# Designing a minibinder for ribosomal protein L32p

A helical leucine sits at the center of this site on ribosomal protein L32p from Acetivibrio, flanked by hydrophobic neighbors and acidic loops. An 85-residue minibinder approached it with three strands and their adjoining loops.

Target sequence, possibly a single domain: MRIDISNILKHNGASLKLDFSEPIRVNDFIAEDFDFDQPVSFKGTLVNAGGIVKLDGELWAEYRAKCSRCLGDIESKMHIAVKEDFIEEGSDKAEEDFYTYQGKFLELDKVIIDNIILNLPVKQVCDETCKGYCPKCGVDLNNNECKCINEDIDPRMEVFKKFFSEN

Starting binder: VPRHELVVFSFRVEDVRFIAIRRKNRARLLQLPGRRPPANTITLEELRRRVAAGDGFTAEELEELAREAGASPETVEALRRALRR

Backbone model:
């Protein structure tokens, strides 16, 4: 997503409103576990603050992933506050956490992707009560039974645990 | 090397997969399901070399982030051993 910022570069305090929806392509190894097949939406502003172009906005994204416990498909939504600074490439004012722009154009793709990746949930679960999969035979225990688990556990102990875990 | 760059890599400790993510003062460790190694999976030896070189993460940071991601105490201990070698 290239943004023409020539008009806001003319004057300190000039601003540009952003409201767009665009497909993204995340890093390959992120894409292996997180499927972003829907456009992301962004609303915000760019403001020229003394040669630093400040982005302030909100990002909405949807992705699909696998449950960490049962490997079932889940869909998730993200809503991210985005605040980032851009400075002209090659500027003496560059700091480690500034993005850059070239000439009169500002690229938002990297900022959007970085903010998505930094805000991914640390663990993916379909439900907090998910039973997971059997490590031996691989079935989804939420929808199936398998002998592997019953062979290792006394049925009386299972009933006991259930009574004590419930109110 | 751009100074605002996101540092991202993946590694495994036994059967547990992680993606390490850092930009400036923000650090994340994602714990992922499954046995499939992603592209860009680095070895624990390479991870140790990066940590020793001060590249992106400290050993203490990775251990704490793994606990926060819900890794078992056994997995955190295995990570600790790999990073101290």

That leucine is the target's Leu118. All structures and outcomes were computed rather than measured, with each change judged by a model's assessment of the predicted interface. Each round made two replacements in the template, the best design so far, so individual explanations are inferences.

## 1. L6K/I21L

This pair was predicted to bind far worse, and the starting design remained the template. The binder's loop residue Leu6 had packed against the target's Asp114, Ile117 and Leu118. Lysine formed a salt bridge with Asp114 but left both hydrophobic residues, probably a poor trade. On the second strand, Leu21 kept isoleucine's partners.

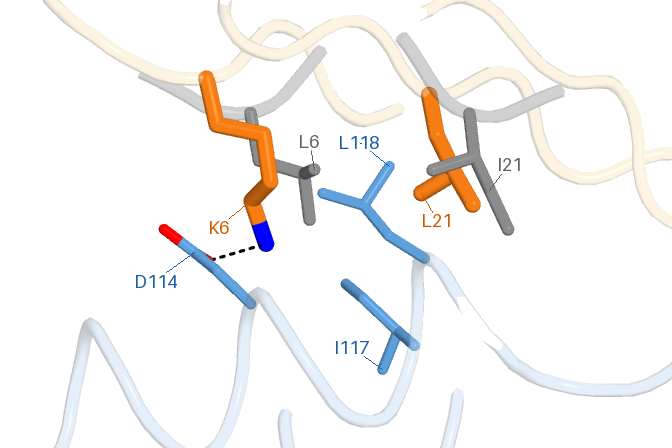
L6K/I21L beside Asp114, Ile117 and Leu118, with old side chains gray, new ones orange and target residues blue. The close-ups each come from a single predicted structure, whose polar contacts are dashed; only those that persist from model to model count as bonds in the text.

## 2. L32F/P37R

The calculation favored these replacements, which entered the template. On the binder's third strand, Phe32 kept leucine's contacts with the target's Asp33 and Phe34 and also reached Gln124. Loop residue Arg37 formed a salt bridge with Asp33, whereas proline had no steady partner. Either broader packing or charge pairing could explain the gain.

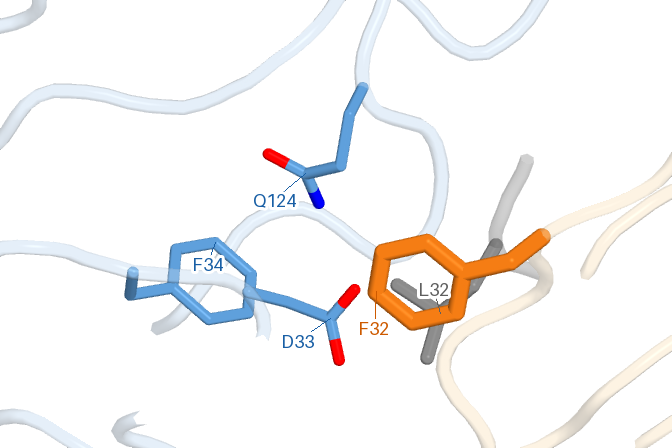
L32F with the target's Asp33, Phe34 and Gln124.

## 3. H4L/L30F

Predicted affinity was lower, so neither replacement was kept. The binder's Leu4 packed against the target's Asp97, Phe98 and Tyr99, more contact than histidine had made in the template. Phe30, on the third strand, retained leucine's partners, the target's Phe34, Leu120 and Val122. However, the binder shifted and its first strand lost contacts, perhaps to accommodate the larger ring.

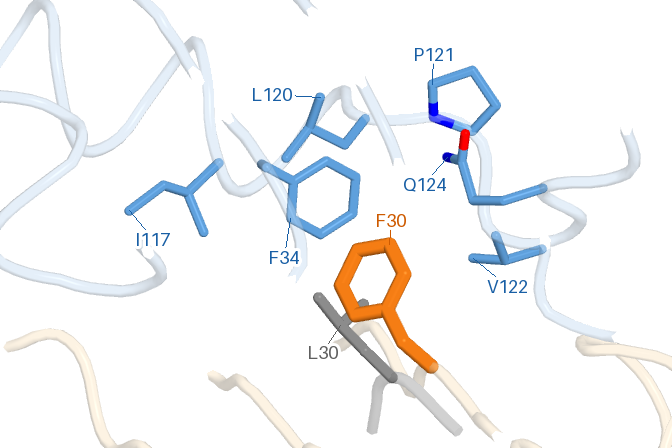
L30F among the target's Phe34, Leu120, Val122 and neighbors.

## 4. F9V/K24D

These replacements were computed to be strongly unfavorable and were dropped. The model could not place the variant reliably. The binder's first-strand Phe9 had rested on the target's Phe29, and loop residue Lys24 on Glu96 and Asp97. Valine may have been too short, and aspartate could have repelled those acids.

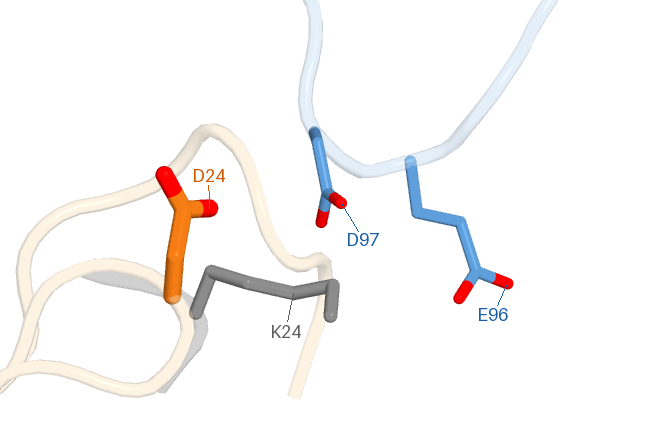
K24D near the target's Glu96 and Asp97.

## 5. H4R/I19W

The variant was predicted to bind better and became the template. The binder's Arg4 packed against the target's Glu96 and hydrogen-bonded to the Phe98 backbone, both of which histidine had only grazed. On the second strand, Trp19 replaced a loosely engaged isoleucine, packing on the target's Ile30 and hydrogen-bonding to Asp33. Its indole offers both a hydrophobic face and a donor, plausibly suiting this mixed surface.

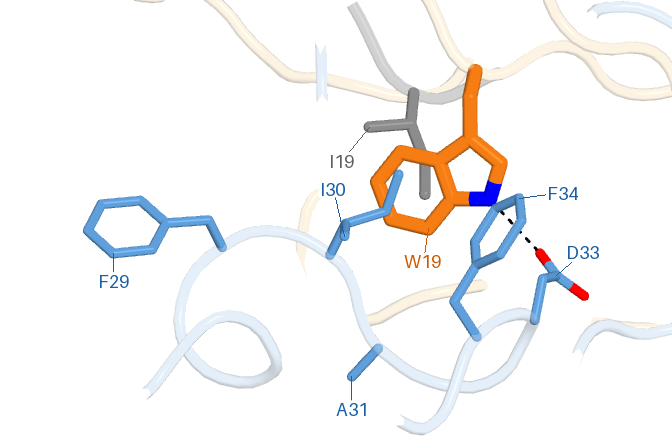
I19W by the target's Phe29, Ile30, Asp33 and Phe34.

## 6. D15E/R28K

Predicted affinity was higher, and both replacements were carried forward. On the binder's third strand, Lys28 preserved arginine's hydrogen bonds to the target's Leu118 and Leu120 backbone while shedding its packing contacts. Loop residue Glu15, like aspartate, only brushed the target's Tyr133. These contacts did not explain the gain, although the binder's Arg3 and Arg26 added hydrogen bonds elsewhere.

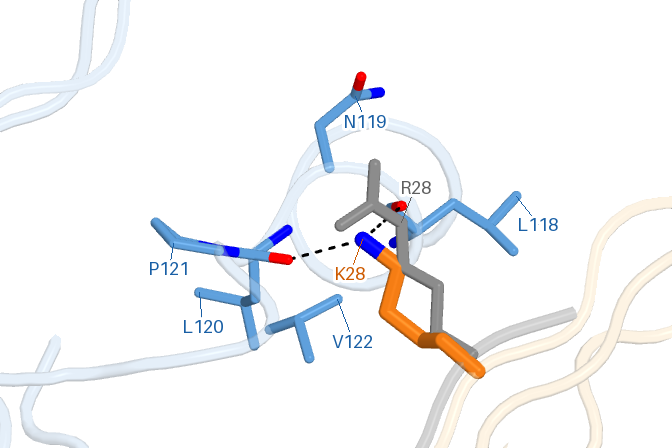
R28K beside the target's Leu118, Asn119, Leu120 and Val122.

## 7. R4L/R17K

The calculation strongly disfavored this pair, leaving the template unchanged. No dependable binding arrangement emerged. The binder's Arg4 had lain against the target's Glu96 and Asp97, whose charge leucine cannot complement. Second-strand Arg17 had formed a salt bridge with the target's Asp33, which lysine might have reached less well.

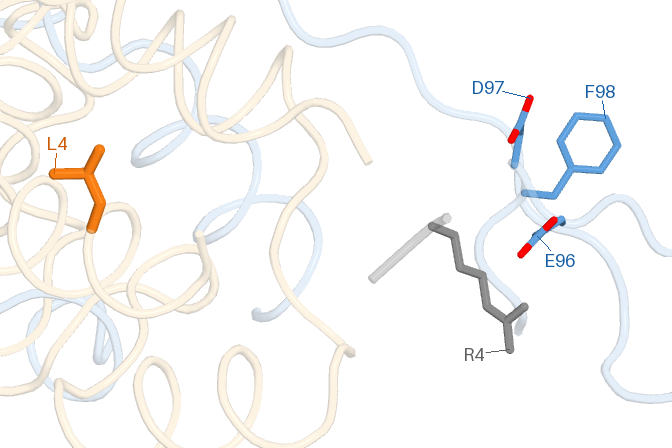
R4L overlaid on the earlier pose, near the target's Glu96, Asp97 and Phe98.

## 8. I21V/Q31P

These replacements were expected to hurt considerably and were discarded. The binder's Val21 still packed on the target's Ile117 and Leu118. Pro31, replacing a lightly engaged glutamine, met the target's Val122, Phe163 and Phe164 as the binder moved. Proline lacks a backbone hydrogen-bond donor and may have distorted the third strand.

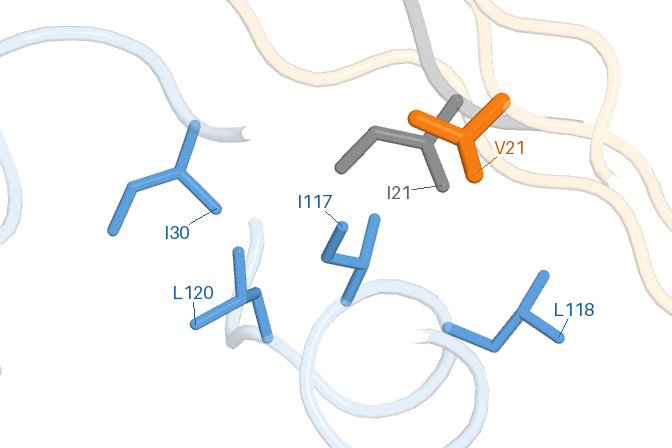
I21V with the target's Ile30, Ile117, Leu118 and Leu120.

## 9. K28P/F32Y

Predicted affinity was far lower, and the template stood. The variant's placement was too uncertain to assign contacts. Proline could not supply the side-chain donor that the binder's Lys28 had offered the target's backbone. The binder's Phe32 had nestled among the target's Asp33, Phe34, Lys66, Cys67, Ser68 and Gln124, possibly leaving little room for a hydroxyl.

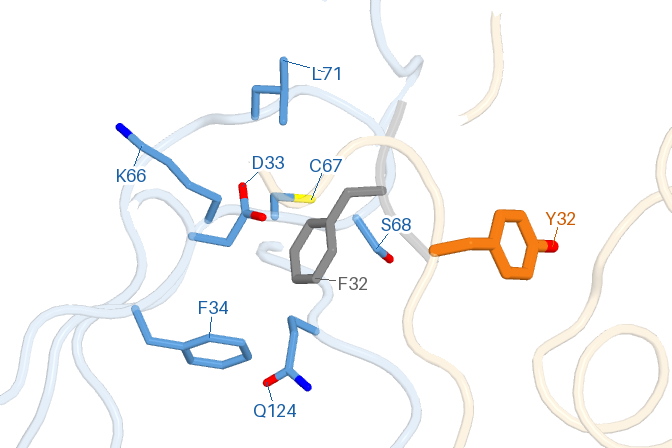
F32Y overlaid on the earlier pose, among the target's Asp33, Phe34, Ser68 and Gln124.

## 10. L30V/F32D

This combination was computed to be highly unfavorable and was not retained. The binder's Asp32 lost most of phenylalanine's packing and put a negative charge beside the target's Asp33, while the salt bridge from the binder's Arg17 disappeared. The shorter Val30 exchanged the target's Leu120 for Pro121. Repulsion and reduced packing probably both contributed.

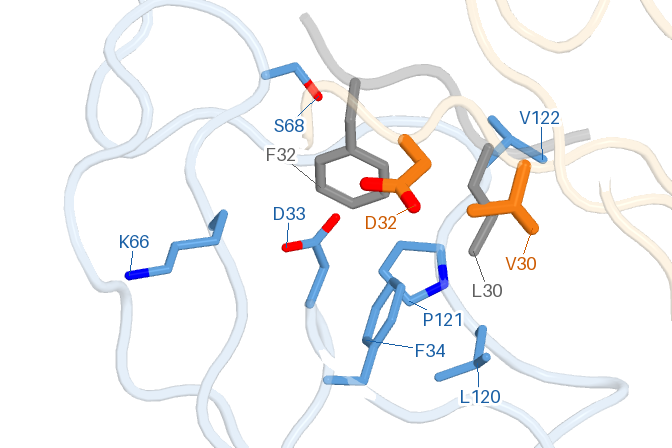
F32D/L30V near the target's Asp33, Phe34, Leu120 and Val122.

## 11. E5A/P33A

The variant was predicted to bind much worse and was set aside. In the binder's opening loop, Ala5 touched the target's Tyr99 but lost glutamate's salt bridge with Lys110. On the third strand, Ala33 gave up proline's packing on the target's Ser68, Leu71 and Tyr133. The binder shifted, suggesting that one or both contacts had helped position it.

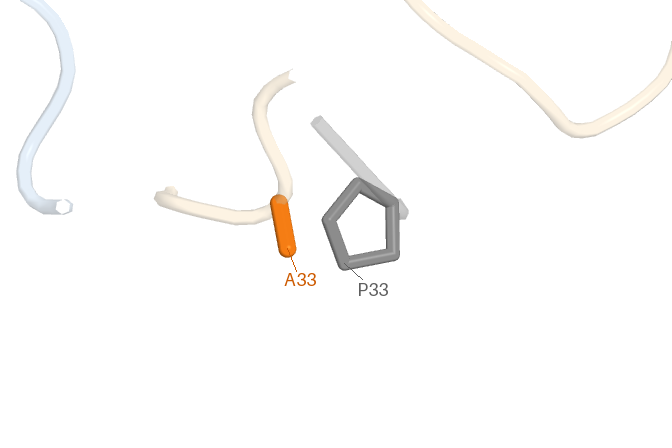
P33A with the old binder overlaid on the new pose, and no target residue near enough to draw.

## 12. L6V/R35E

The calculation disfavored this pair, so the template was retained. The binder's Val6 reached the target's Asp114 and Leu118 but no longer Ile117, and neighboring Glu5 lost its salt bridge. Binder loop position 35 had no steady partner before or after, making the shortened hydrophobic side chain the more visible suspect.

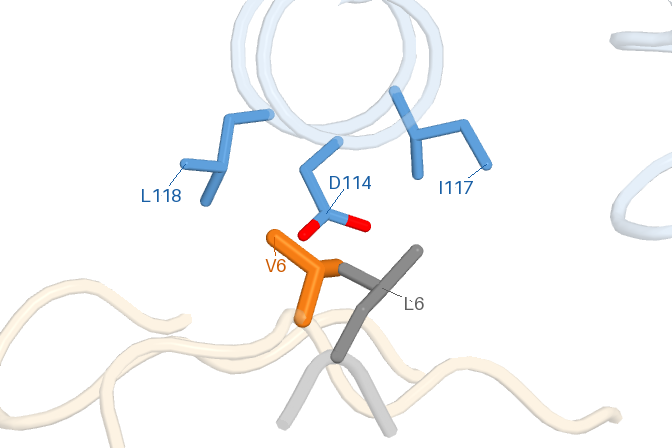
L6V against the target's Asp114, Ile117 and Leu118.

## 13. R23A/K24R

These replacements were expected to hurt severely and were rejected. The model found no trustworthy pose. The binder's second-strand Arg23 had formed salt bridges with the target's Glu84 and Asp114, hydrogen-bonded to Tyr99 and packed on Leu118. Losing that network seemed likelier to matter than the conservative replacement of the binder's Lys24 beside the target's Asp97.

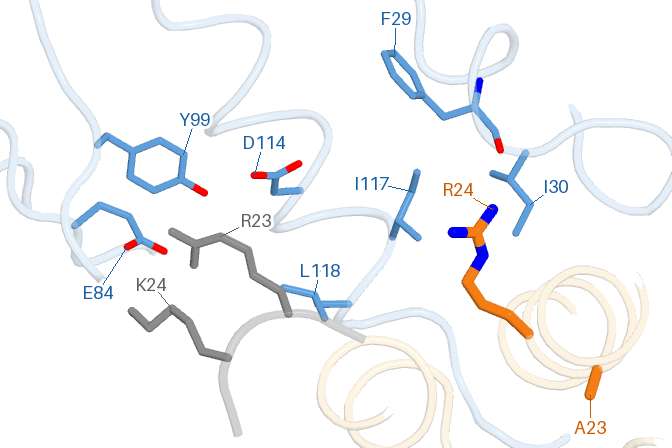
R23A/K24R overlaid on the earlier pose, near the target's Glu84, Tyr99, Asp114 and Leu118.

## 14. E5Q/E15D

Predicted affinity was lower, and the template stayed. The binder's neutral Gln5 only skimmed the target's Lys110, losing the salt bridge as alanine had. Asp15 lost glutamate's faint contact with the target's Tyr133. The missing charge pair was a plausible cause, though the reversion at binder position 15 may also have mattered.

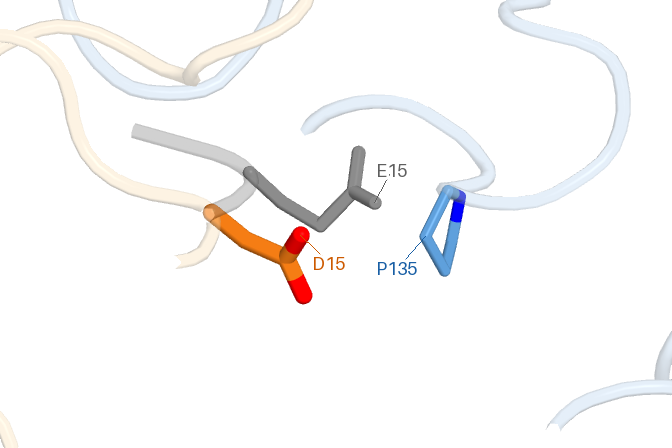
E15D near the target's Pro135.

## 15. L6M/R26E

This pair was computed to be unfavorable and was not adopted. The binder's Met6 kept all of leucine's partners. On the third strand, Glu26 lost arginine's hydrogen bonds to the target's Asn119 and Leu118 backbone, consistent with a carboxylate's inability to donate them.

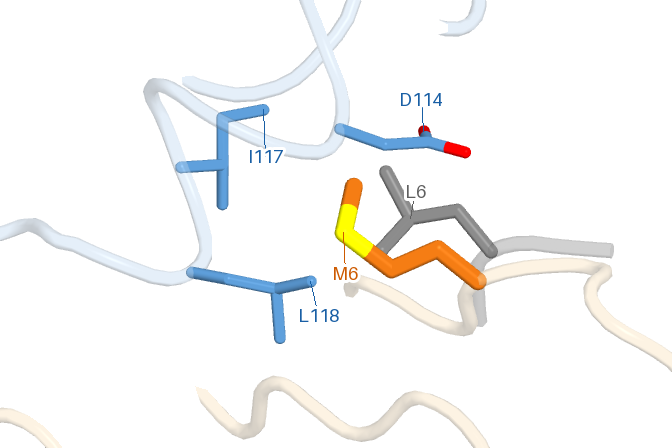
L6M beside the target's Asp114, Ile117 and Leu118.

## What the target wants

The best design came from round 6 and carried H4R/D15E/I19W/R28K/L32F/P37R. It was predicted to bind far better than the start, with a confidently modelled interface.

Final binder: VPRRELVVFSFRVEEVRFWAIRRKNRAKLLQFPGRRRPANTITLEELRRRVAAGDGFTAEELEELAREAGASPETVEALRRALRR

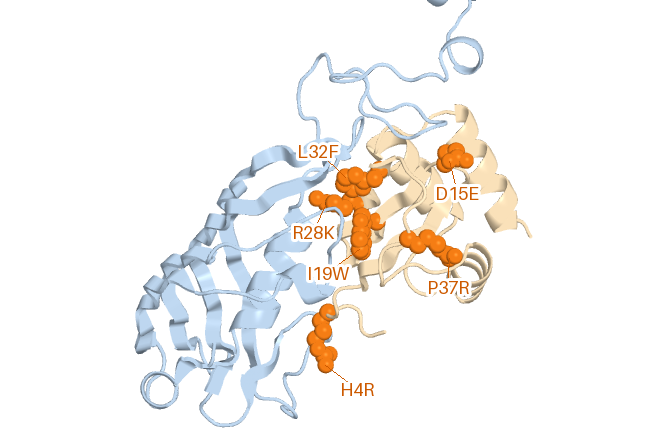
The final complex, with the target pale blue, the binder pale orange and side chains differing from the start as orange spheres.

Although no replacement was tested alone, the predictions favored hydrophobic packing surrounded by complementary polar groups. The binder's Leu6 and Ile21 covered the target's Ile117 and Leu118, while its Leu30, Phe32 and Pro33 covered the surface from the target's Phe34 and Val122 to Tyr133. The binder's Trp19 combined packing with a hydrogen bond.

Around these, the predictions favored arginine at binder positions 4, 17 and 23 facing target acids, Glu5 facing the target's Lys110, and the binder's Arg26 and Lys28 donating to the target's backbone. They disfavored variants that put acids at binder positions 24, 26 or 32, introduced proline at 28 or 31, resized Leu30, shortened Leu6 or stripped Arg23 of its side chain.